Binding this site on a DUF3617 family protein from Legionella meant satisfying charged and nonpolar groups side by side. The target's strands displayed tyrosine, leucine and phenylalanine among basic side chains, and the nearby loops carried acidic ones, so a binder had to cover hydrophobic surface without leaving buried charges unpaired.

Target sequence: MLLNKSKLSVLSLACAISMFTVFPSSAAPELDPCDNITGKWVGVTNSYKCTWDATAEFQKYKSTIRMDYHLKPRSKCGDEMDIIYSGTCKRAYLKIETNVLGTIFGDSIFLRDADGTEVNLQKR

Starting design, an 85-residue minibinder: NEGEPSMDFSGDNPRATFPIYAEDDSEAQEVIRDILNDVIPILQSKGIKRARVRVNIKFEGKPEPVSYVYEIIISDDEAVYYRIQ

Structure prediction before any mutation:
Amino acid sequence: MLLNKSKLSVLSLACAISMFTVFPSSAAPELDPCDNITGKWVGVTNSYKCTWDATAEFQKYKSTIRMDYHLKPRSKCGDEMDIIYSGTCKRAYLKIETNVLGTIFGDSIFLRDADGTEVNLQKR
Amino acid sequence: NEGEPSMDFSGDNPRATFPIYAEDDSEAQEVIRDILNDVIPILQSKGIKRARVRVNIKFEGKPEPVSYVYEIIISDDEAVYYRIQ
């Protein structure tokens, strides 16, 4: 049977040393804005002579993203919709499907499709 | 307006602005190429022959963004772009 005596003590010592040597003034490297995309985002968009409340829920794996997009009309100008999109986020640059382009910085996302429909999303 | 993301290909002055993040210029150029290559088919689908794309790059560890401007020229079956700023 494999013995494990020598493995336990090394891990304990490494953890303790790491805790004492953490630099509180060590600024983390500036994060890729794409690292903040996961979660719920809300905004307002106008298309088809209608104003919509937009909700986007993003999930990210490496550079690939999934966008669960919900549109609720503010009047009787259209039907509530749910759409699942896929895309990429790379260095703040967003591409959703083939022709929705955008950008993420901080808690703001801007998207525009090929037909000129825009949405500005804010993170909740 | 100049630093904000935008994409307006509907008027007499088709243009877009993309703020991006990059570690260095090589990575910025890779992302810029992706942007320009993704914009070109949109312009083609709309019959637009000329547009300008501004890319505002926040370089890791640098306090000030850098701005590059590209012109895209589309003929019938070709698209070219070059930096004008």

All structures and outcomes described here were computational predictions, and none was measured experimentally.

In the starting model, the binder's first helix set acidic side chains against target Lys90, Arg91 and Lys95. Binder Phe18, Val31 and Ile35 gathered around target Tyr93, while binder Pro5 and Met7 lay on the strand surface near target Leu101 and Phe110. Each variant was made from the best design so far and compared with it.

The E60R variant ranked about level with the starting design. Binder Glu60, in a loop, had only grazed target Pro29 and Glu30, whereas the arginine hydrogen-bonded to the backbone of that glutamate. The added bond brought no clear advantage, and the starting design was retained.

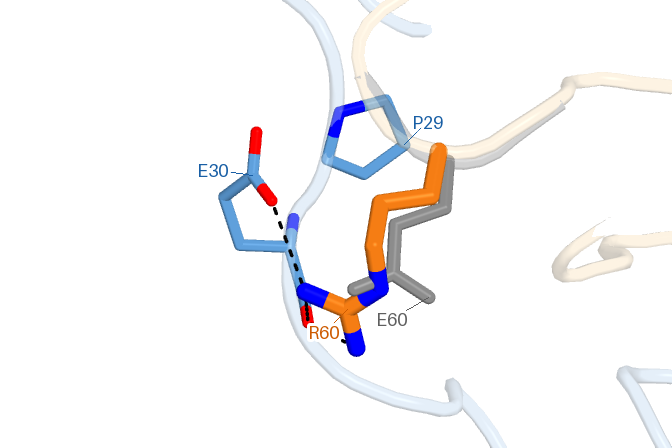
E60R beside target Pro29 and Glu30, with the old binder laid onto the new pose, the old side chain gray, the new one orange and target residues blue. Throughout, dashed lines are the polar contacts of just the one model drawn; some don't hold up in repeat predictions, and the text doesn't count them.

With D34K, in the first helix, predicted affinity fell sharply. Binder Asp34 had formed a salt bridge with target Lys90, and the variant could not be placed reliably on the target. Reversing the charge probably turned an attraction into a repulsion, and the aspartate was kept.

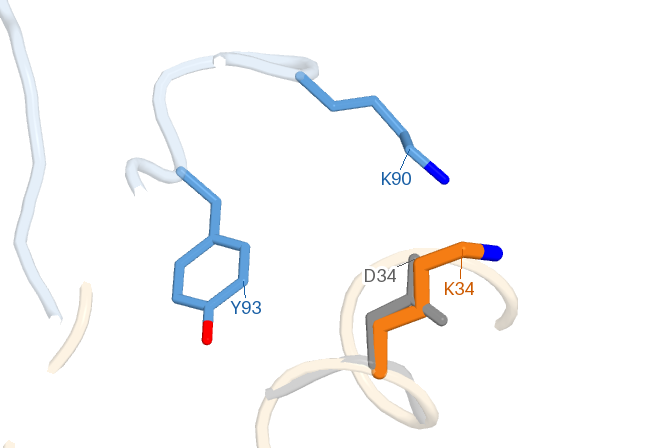
D34K laid onto the earlier design's pose, with target Lys90 and Tyr93.

E60D was predicted to diminish binding. The shorter loop side chain gained a salt bridge to target Arg91 but also pressed against target Glu30, bringing like charges together. That repulsion may have outweighed the new bridge, although contacts also shifted at binder Pro5, Pro19 and Tyr21. The mutation was dropped.

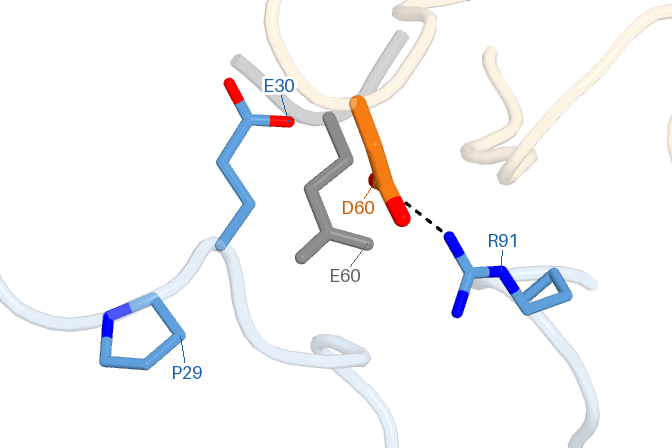
E60D with target Pro29, Glu30 and Arg91.

Y21F, in the second strand, left predicted affinity essentially unchanged and was not adopted. Phenylalanine lost contact with target Leu31 but preserved the packing against target Glu30, Asp32, Pro33 and Arg91, along with the main-chain hydrogen bond to Arg91. The tyrosine hydroxyl therefore appeared to contribute little.

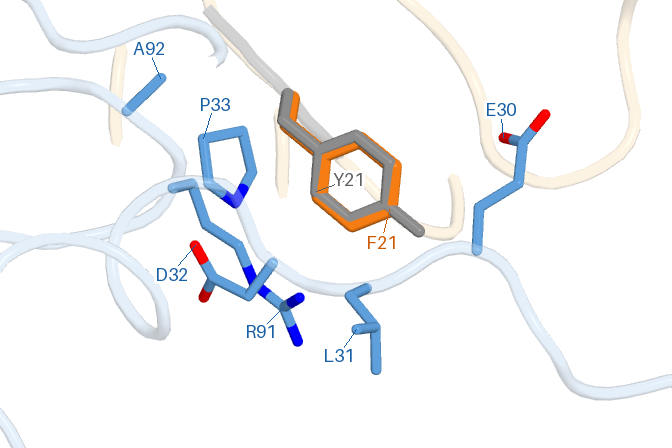
Y21F with target Glu30 through Pro33, Arg91 and Ala92.

E27D, in the first helix, was predicted to boost binding greatly. Binder Glu27 had already formed a salt bridge with target Arg91, and aspartate kept it while also resting against the arginine. A side chain shorter by one methylene may have held the pair more snugly, with less flexibility to lose. Elsewhere, contact with target Phe105 passed from binder Pro19 to Pro5. This variant became the best design so far.

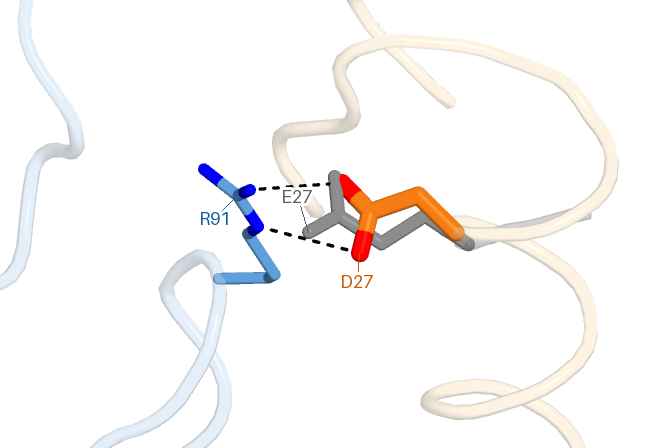
E27D beside target Arg91.

The I20F variant ranked far lower and was discarded. Binder Ile20, in the second strand, had made only glancing contact with target Arg91 and Ala92, yet phenylalanine left no dependable model of the complex. Those light contacts did not explain the loss, though the larger ring may have disturbed the binder's own packing.

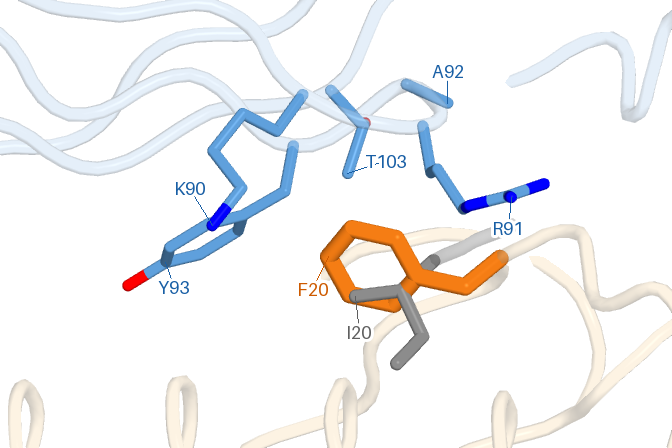
I20F with target Lys90 through Tyr93 and Thr103.

Predicted affinity fell steeply with I35T. Binder Ile35 had leaned from the first helix onto target Tyr93, and with threonine the binding arrangement became uncertain. A smaller, polar side chain presumably covered the aromatic ring poorly, and isoleucine stayed.

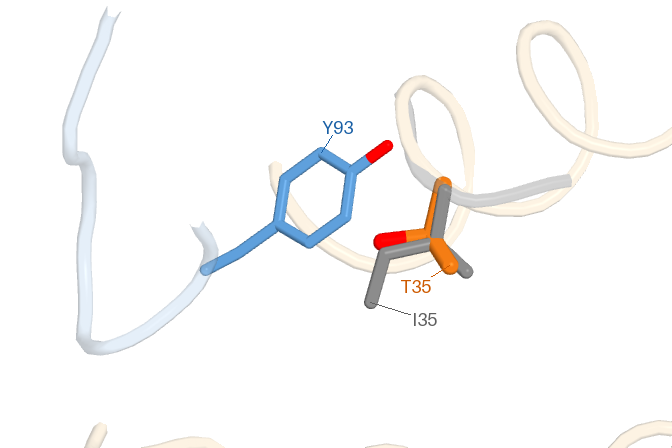
I35T laid onto the earlier design's pose, with target Tyr93.

E60R, now made in the design carrying Asp27, ranked higher and was carried forward. Both the old and new loop residues only brushed target Glu30, and binder Tyr21 lost its contact with target Leu31, so the contacts did not account for the gain. A positive charge may have suited this acidic target loop, but the earlier neutral result suggested that any benefit depended on the rest of the binder.

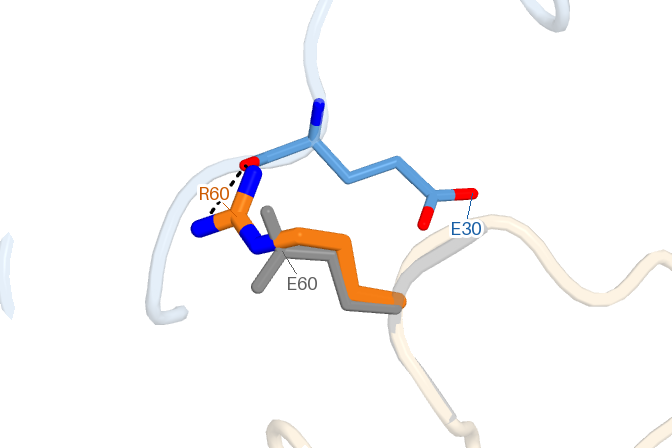
E60R beside target Glu30.

D38V was predicted to diminish binding severely and was rejected. In the first helix, binder Asp38 had hydrogen-bonded to target Tyr93, formed a salt bridge with Lys95, and lain against Lys95 and Leu101. Valine could supply neither polar interaction, a likely reason why no convincing complex emerged.

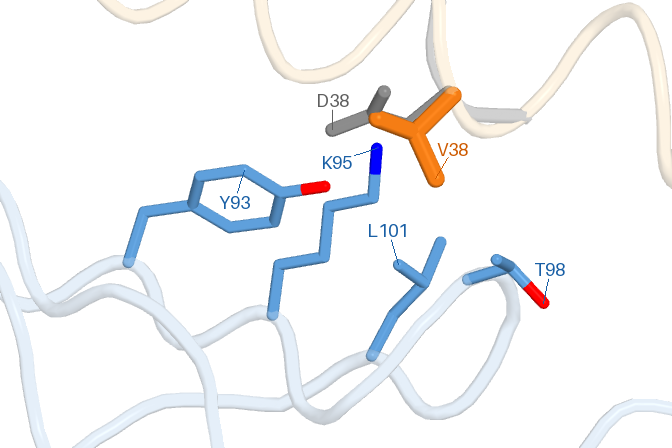
D38V laid onto the earlier design's pose, with target Tyr93, Lys95, Thr98 and Leu101.

D38E, at the same position, also ranked far lower, with no trustworthy placement of the binder. Because glutamate preserved the charge, the result suggested that engaging target Tyr93 and Lys95 together required the shorter reach of aspartate. Binder Asp38 was retained.

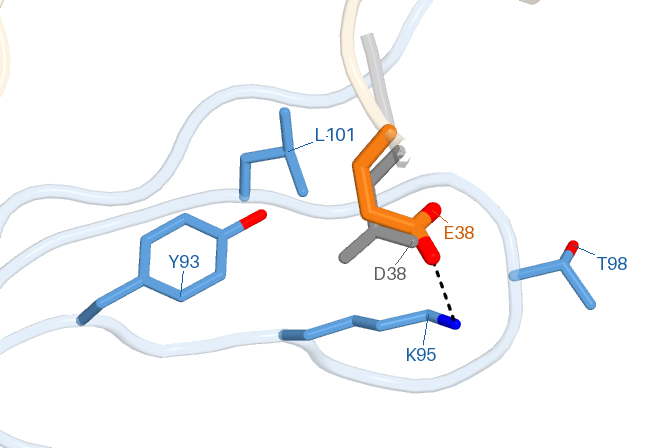
D38E with target Tyr93, Lys95, Thr98 and Leu101.

With I35V, predicted affinity fell, and the mutation was set aside. Valine still met target Tyr93 from the helix, as isoleucine had, but with one less carbon it probably filled the space less completely. The loss was milder than with the similarly sized threonine, consistent with a need for nonpolar character here.

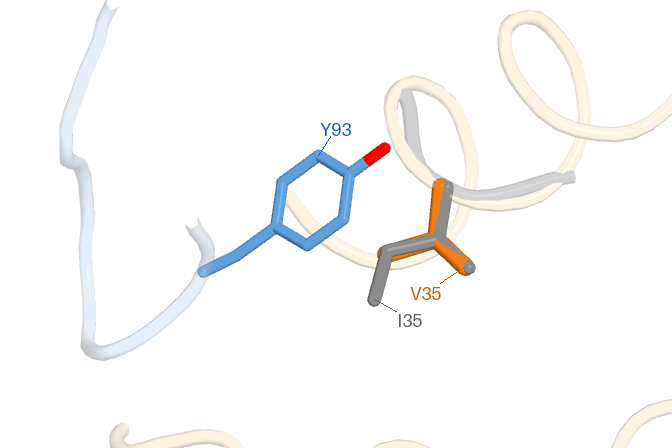
I35V beside target Tyr93.

K46I made no appreciable difference to predicted binding. Binder Lys46, in the first helix, had donated a hydrogen bond to the backbone of target Ala114, which isoleucine merely skimmed. Binder Met7 gained contact with target Phe110, while binder Pro5 lost target Thr103. The hydrogen bond seemed dispensable, but with no gain the lysine remained.

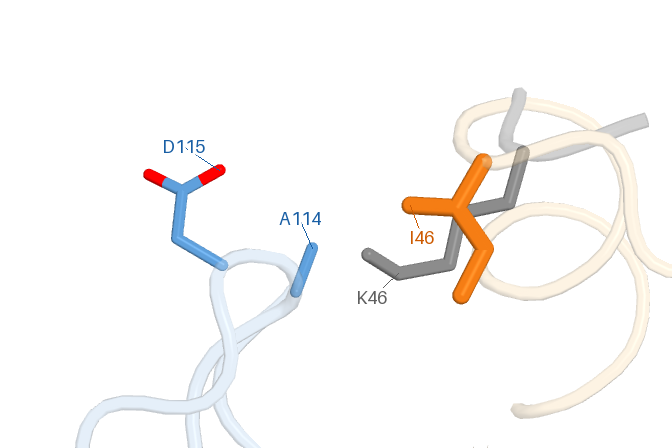
K46I with target Ala114 and Asp115.

The R60G variant ranked lower. Glycine, like arginine, scarcely reached target Glu30, and binder Tyr21 even gained packing against that residue and a hydrogen bond to its backbone. The contacts thus left the decline unexplained, although the lost positive charge or a more flexible loop could have contributed. Arginine was kept.

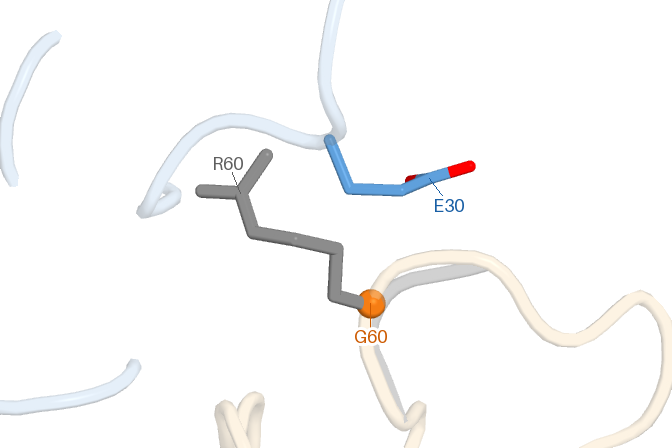
R60G beside target Glu30.

F18D, in the second strand, was predicted to diminish binding greatly and was not kept. Binder Phe18 had nestled against target Tyr93 and Leu101, and the variant had no well-defined bound position. Aspartate probably both removed that hydrophobic packing and put a charge where it would be costly to bury.

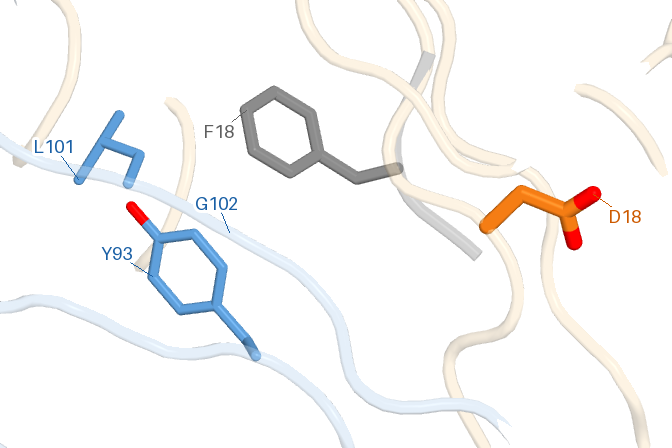
F18D with target Tyr93, Leu101 and Gly102.

With P5F, predicted affinity rose. Binder Pro5, in the N-terminal loop, had touched target Thr103, Phe105 and Phe110. Phenylalanine gave up Phe105, kept the others and spread across target Leu101, Gly102, Leu111 and Arg112, so its broad ring probably buried more of the strand surface. Binder Glu30 also gained a salt bridge to target Lys90, binder Val31 came against the same lysine, and binder Asp38 lost contact with target Leu101. The mutation was carried forward.

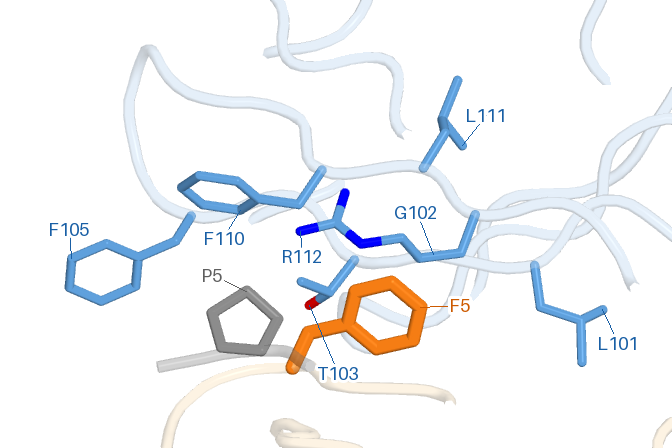
P5F with target Leu101 through Thr103, Phe105 and Phe110 through Arg112.

The I35H variant ranked far lower and was discarded. Isoleucine had rested on target Tyr93, whereas histidine yielded no credible binding mode. Its polar, flat ring apparently could not stand in for the aliphatic side chain, in keeping with the preference suggested by threonine and valine.

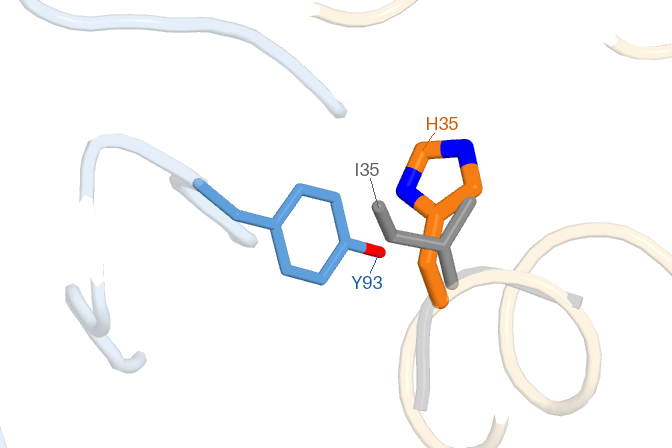
I35H laid onto the earlier design's pose, with target Tyr93.

The best design overall carried P5F/E27D/E60R. It ranked far higher than the starting design, and its interface was modelled with confidence.

Final sequence: NEGEFSMDFSGDNPRATFPIYAEDDSDAQEVIRDILNDVIPILQSKGIKRARVRVNIKFRGKPEPVSYVYEIIISDDEAVYYRIQ

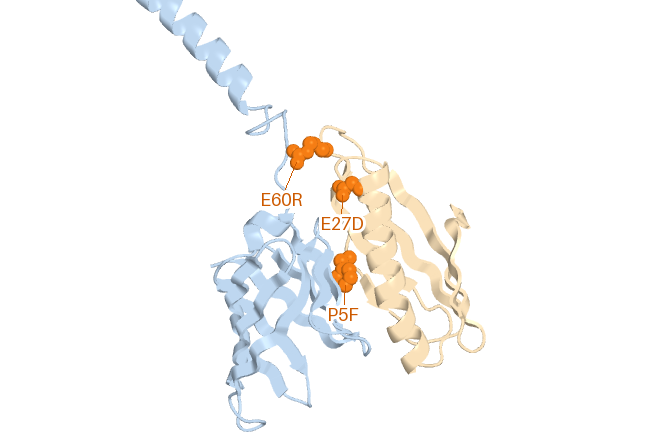
The whole final complex, with the target pale blue, the binder pale orange and the side chains changed by P5F/E27D/E60R as orange spheres.

For this target, the predictions favored hydrophobic packing bordered by well-placed acids. The nonpolar part called for binder Phe18 against target Tyr93 and Leu101, a full-sized aliphatic Ile35 on Tyr93, and an aromatic ring at binder position 5 across the neighboring strands. Along the binder's helix, the favored pairings were Asp27 with target Arg91, Asp34 with target Lys90, and Asp38 with target Lys95 and Tyr93. Length mattered as well as charge, since aspartate ranked far above glutamate at both 27 and 38.

Arginine at binder position 60, near target Glu30, helped once Asp27 was present, while the binder's Tyr21 hydroxyl and Lys46 hydrogen bond appeared optional. The predictions disfavored a positive charge at binder position 34, a charge in place of the ring at 18, smaller or polar residues at 35, a nonpolar or longer side chain at 38, a bulky ring at 20, and aspartate or glycine at 60.